# Side-chain recognition in a nanobody designed against the transcriptional activator mta

The target is the HTH-type transcriptional activator mta from Orientia tsutsugamushi.

Target sequence: MAYTVKELAKISGVSVRTLHWYDEIGLLKPFSKGANNYRYYEEQQLLRLQQILFFKELGFALNDIQKLLSQNDFDNIKALNAHRKILEDEIVRKNDLITTIDKTIQHLRENQAMKDEELYYGFDKKLPKSNQYTCSTSVSK

Starting nanobody, numbered sequentially along its chain: DVQLQASGGGSVQAGGSLRLSCVASQNILDFDFLGWYRQVPGSQRERVALINEDGTNYAGSVEGRFTISRDNAKNSIYLQMNNLKPEDSAVYYCRAANDYDYWGQGTQVTVSS

All structures and binding changes described here are computational predictions, not experimental observations.

## 1. D32W

The first template is the starting nanobody. Its D32, in CDR1, lies against the target's R17 and H20, forming a salt bridge with the arginine and a hydrogen bond with the histidine. If D32W is made, the binder is predicted to bind about equally well, so the template stands.

The tryptophan covers the target's V16, R17 and H20 but makes neither polar bond. The binder also loses the backbone hydrogen bond from L29 to R17 and the contact of F33 with H20. Added surface probably just offsets these losses.

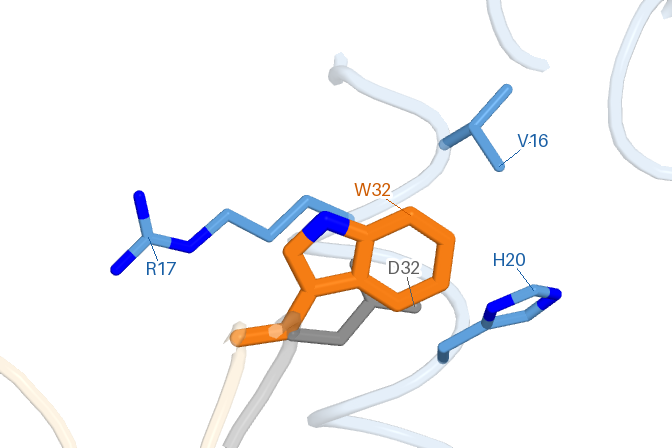
D32W beside target V16, R17 and H20, with the old side chain gray, the new one orange and target residues blue. Throughout, dashed lines are the polar contacts of just the one model drawn; the discussion ignores those that don't recur across predictions.

## 2. N52L

N52, in the binder's CDR2, rests on the target's W21. As a result of N52L, predicted affinity is lost, and the mutation is dropped.

The variant has no reliably modelled position on the target. Leucine is close to asparagine in size, so the polar, flat amide may matter here, perhaps in shaping the loop.

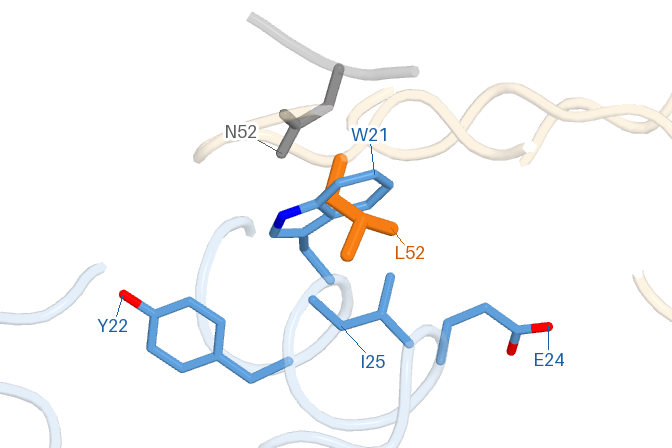
N52L overlaid on the template's pose, with target W21, Y22, E24 and I25.

## 3. F33P

The binder's F33, in CDR1, lies across the target's H20, W21 and E24. F33P seems to hurt predicted binding badly and is set aside.

No dependable binding mode emerges. Proline removes a broad aromatic face and constrains the backbone, and either effect could be responsible.

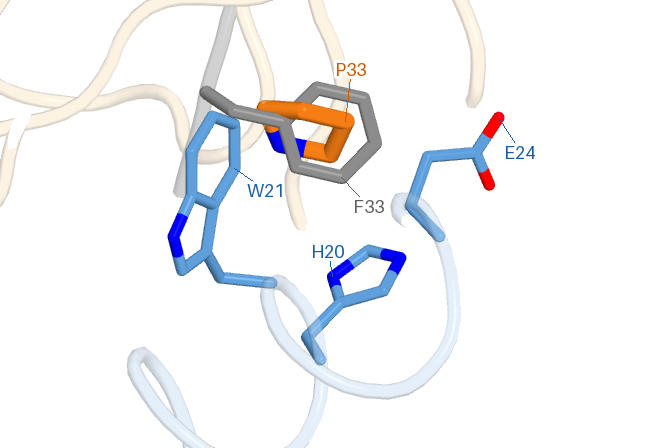
F33P superimposed on the template's pose, with target H20, W21 and E24.

## 4. D32S+F33Q

This variant changes both D32, which bonds to the target's R17 and H20, and F33, which touches H20, W21 and E24. D32S+F33Q makes the binder bind far worse in the model, and neither mutation is kept.

The placement of the nanobody becomes uncertain. Losing the phenyl ring is a plausible cause, as in variant 3, but the serine's share cannot be separated.

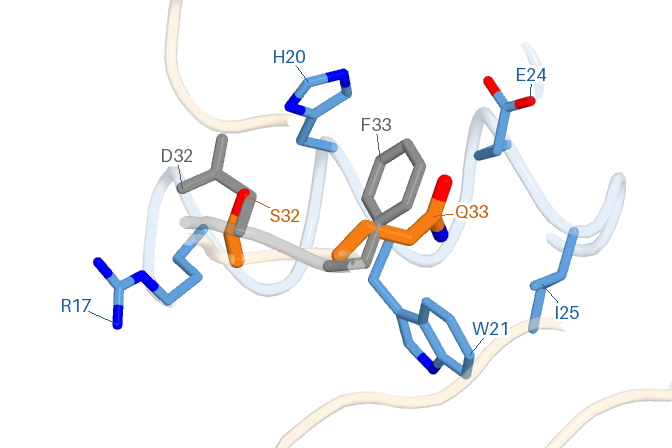
D32S+F33Q overlaid on the template's pose, with target R17, H20, W21, E24 and I25.

## 5. F33L+L50D

The binder's F33 and its CDR2 residue L50 both contact the target's W21 and E24, and F33 also reaches H20. F33L+L50D greatly weakens the predicted interaction, so the template is unchanged.

Again the complex cannot be modelled with confidence. Leucine may be a poor substitute for a flat ring, while aspartate would put a negative charge near the target's E24. Either could account for the loss.

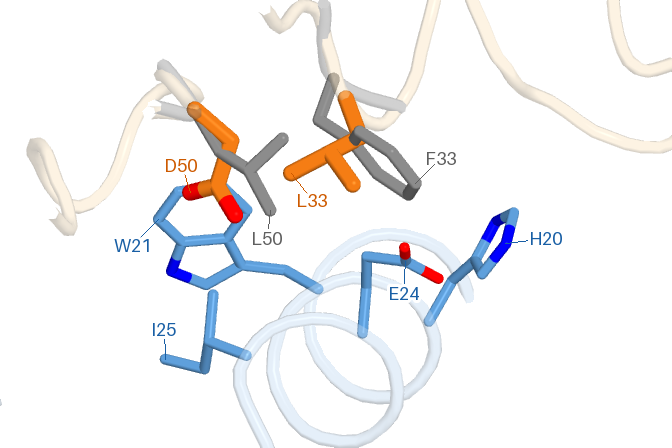
F33L+L50D superimposed on the template's pose, with target H20, W21, E24 and I25.

## 6. D32Q

Here a neutral amide replaces the binder's D32, the partner of the target's R17 and H20. If D32Q is made, binding is expected to be far worse, and the template stays.

No convincing pose is found. Loss of charge is not a sufficient explanation, since neutral tryptophan is tolerated in the same place. The contacts leave this result unexplained.

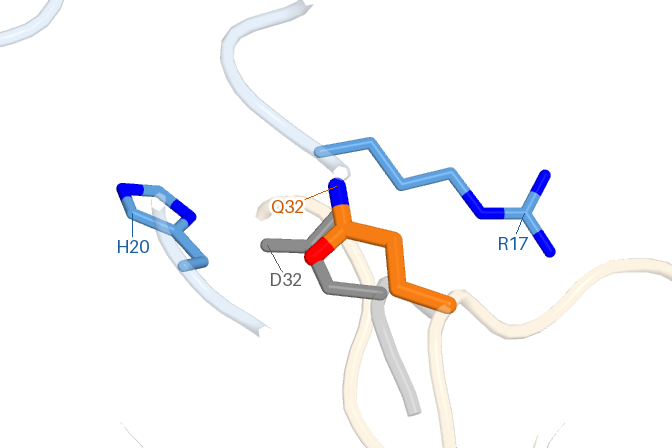
D32Q with target R17 and H20.

## 7. L50V+G55D

In CDR2, L50 sits against the target's W21 and E24, while G55 only grazes W21. With L50V+G55D, predicted affinity is gained, and this variant becomes the template.

The smaller valine keeps both of leucine's contacts, and D55 now rests against W21. The pair may fit more closely around the target's indole ring, although neither mutation can be credited alone.

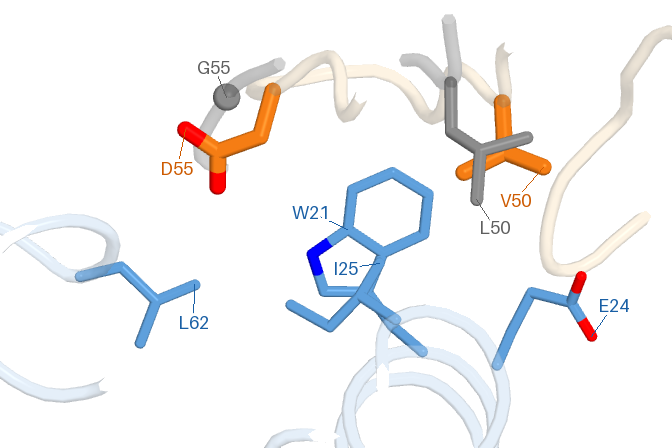
L50V+G55D with target W21, E24, I25 and L62.

## 8. A97Y

A97, in the binder's CDR3, has no consistent contact with the target. A97Y seems to help binding in the model and is carried forward with L50V+G55D.

The tyrosine lies against the target's H20 and forms a hydrogen bond to R39. A long aromatic side chain with a polar tip apparently reaches surface that alanine cannot.

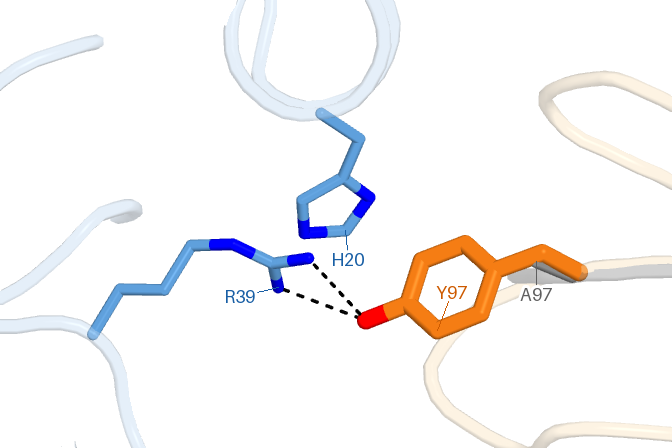
A97Y with target H20 and R39.

## 9. I51T+D55R

In CDR2, I51 scarcely meets the target's W21, whereas D55 lies against it. I51T+D55R is predicted to make the nanobody bind far worse, and the pair is discarded.

T51 stays marginal, R55 touches the target's W21 and L62, and the binder's D32 gains contact with H20. These added contacts do not explain the decline. Charge reversal at 55 or weaker internal packing at 51 might.

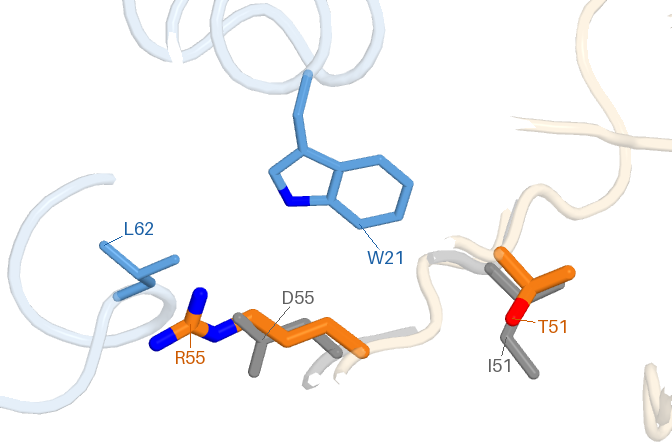
I51T+D55R with target W21 and L62.

## 10. I51R

This variant changes only the binder's I51, which just brushes the target's W21. I51R weakens the computed interaction and is not retained.

Arginine touches W21 no more than isoleucine does, while the binder's D55 gains contact with the target's L62. Since both variants that replace I51 fare worse, this hydrophobic residue may support CDR2 from within.

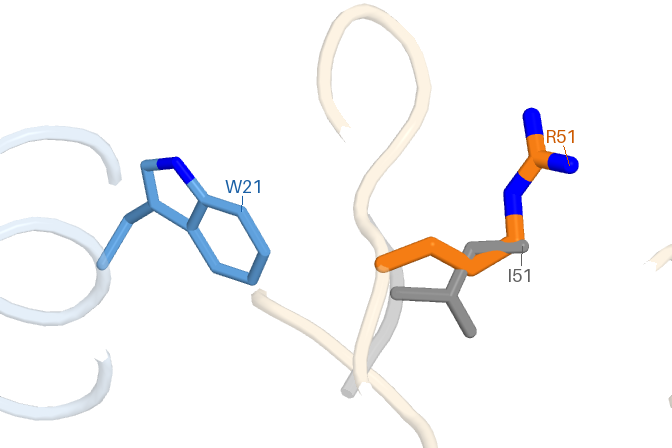
I51R with target W21.

## 11. D32G

In the current template, D32 still lies against the target's R17, with a salt bridge to it and a hydrogen bond to H20. If D32G is made, the binder should bind about equally well according to the model, and the template stands.

Glycine hardly touches R17, and the backbone hydrogen bond from the binder's F31 to R17 disappears. The aspartate's bonds evidently bring little net benefit in this template, perhaps because water competes for the same groups.

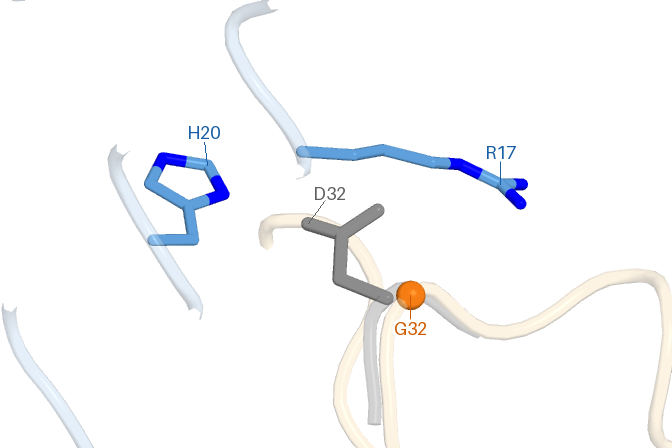
D32G with target R17 and H20.

## 12. L29S

L29, in the binder's CDR1, forms a hydrogen bond to the target's R17 through its backbone. With L29S, predicted affinity is neither gained nor lost to any clear degree, so leucine stays.

Serine makes the same bond, as might be expected of a contact that does not use the side chain.

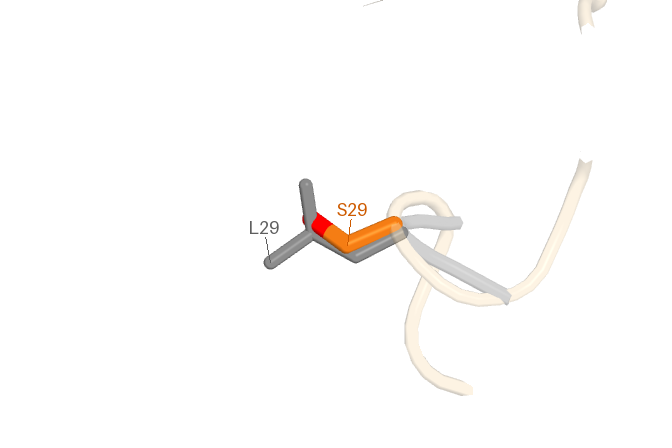
L29S, with no target residue near enough to be drawn.

## 13. D32E

This mutation lengthens the binder's D32, which bonds to the target's R17 and H20, by one methylene group. D32E seems to matter little for predicted binding and is not adopted.

Glutamate touches both residues and keeps the hydrogen bond to H20, but forms no salt bridge. The binder's L29 loses its backbone bond to R17, and its N57 loses contact with W21. The salt bridge again appears dispensable in this template.

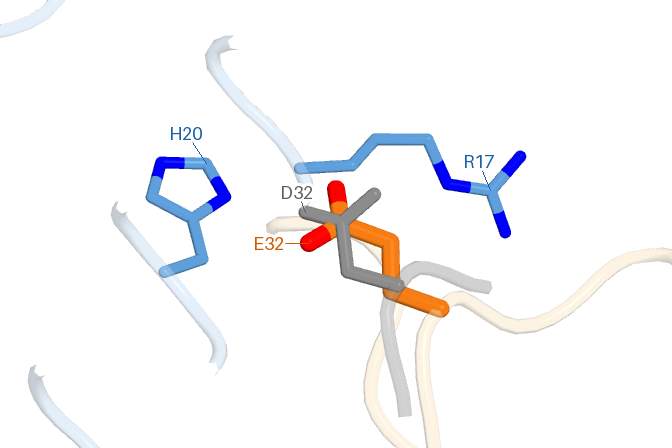
D32E with target R17 and H20.

## 14. L29D

An acidic residue now replaces the binder's L29, whose backbone bonds to the target's R17. L29D leaves modelled binding much the same, and the template is unchanged.

The backbone bond persists, and the new carboxylate makes no salt bridge with R17. As with serine, the side chain seems to lie outside the interface.

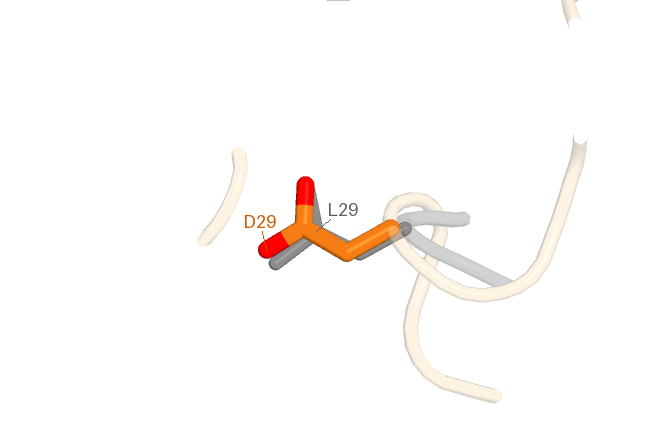
L29D, with no target residue close enough to be shown.

## 15. T56I+Y97K

The binder's T56, in CDR2, only skims the target's W21, while Y97 rests on H20 and forms a hydrogen bond to R39. T56I+Y97K weakens the predicted interaction, and both mutations are dropped.

I56 remains peripheral, and the binder's framework residue Y37 gains packing against the target's E24. K97 makes little contact with H20 and no bond to R39. Losing the tyrosine is the likelier cause, given variant 8, though an effect of T56I cannot be excluded.

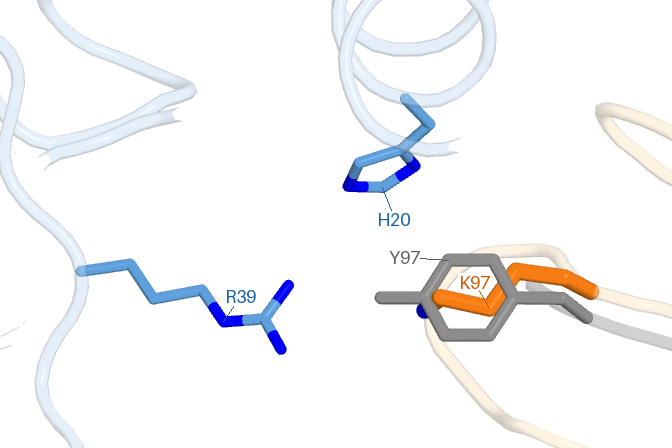
Y97K with target H20 and R39.

## 16. D32W

The mutation of variant 1 is now made in the template carrying L50V+G55D+A97Y, where D32 bonds to the target's R17 and H20. If D32W is made here, the binder is predicted to bind better, and the mutation is kept.

W32 again covers the target's V16, R17 and H20. The binder's L29 and F31 lose their backbone bonds to R17, and Y97 shifts its hydrogen bond from R39 to H20. W32 and Y97 may cooperate around the histidine, which would explain why tryptophan brings no gain in the starting nanobody, although the CDR2 mutations could also contribute.

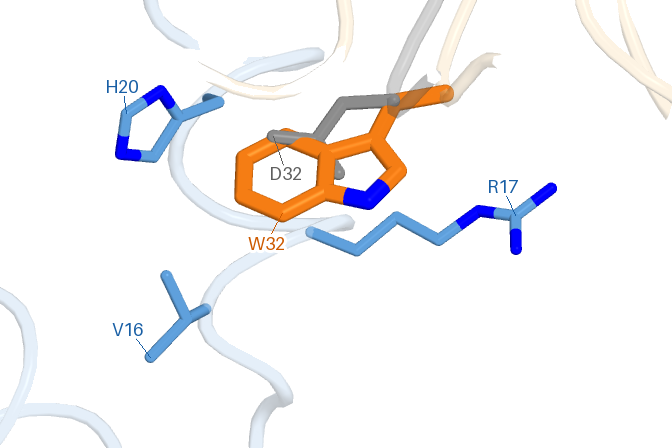
D32W with target V16, R17 and H20.

## What the target asks of a binder

The best design carries D32W+L50V+G55D+A97Y. It is predicted to bind far better than the starting nanobody, with moderate confidence in the modelled interface.

Final sequence: DVQLQASGGGSVQAGGSLRLSCVASQNILDFWFLGWYRQVPGSQRERVAVINEDDTNYAGSVEGRFTISRDNAKNSIYLQMNNLKPEDSAVYYCRAYNDYDYWGQGTQVTVSS

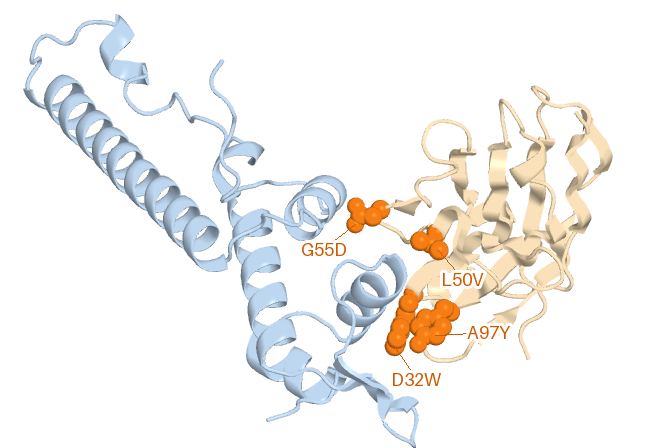
The whole final complex, with the target pale blue, the binder pale orange and the side chains that differ from the start as orange spheres.

The predictions favor a binder that surrounds the target's helical W21, here with F33, V50, N52, D55 and N57. They prefer phenylalanine at 33, asparagine over leucine at 52, and the combination of valine at 50 with aspartate at 55. The binder's N57 also touches the target's I25 and forms a hydrogen bond to Q66.

The target's E24 is met by a salt bridge from R95, a hydrogen bond from Y37 and a bond to its backbone from the framework residue R47. None of these binder residues is varied, so their importance is inferred from the model alone.

Near the target's V16, R17 and H20, the predictions favor large aromatic side chains: tyrosine at binder position 97 and, with the other retained mutations present, tryptophan at 32. Position 29 tolerates hydrophobic, polar and acidic residues.

The predictions argue against replacing the binder's F33 or I51, and against D32Q and N52L. Aspartate at 50, arginine at 55 and lysine at 97 also merit caution, although each is tested only alongside another mutation.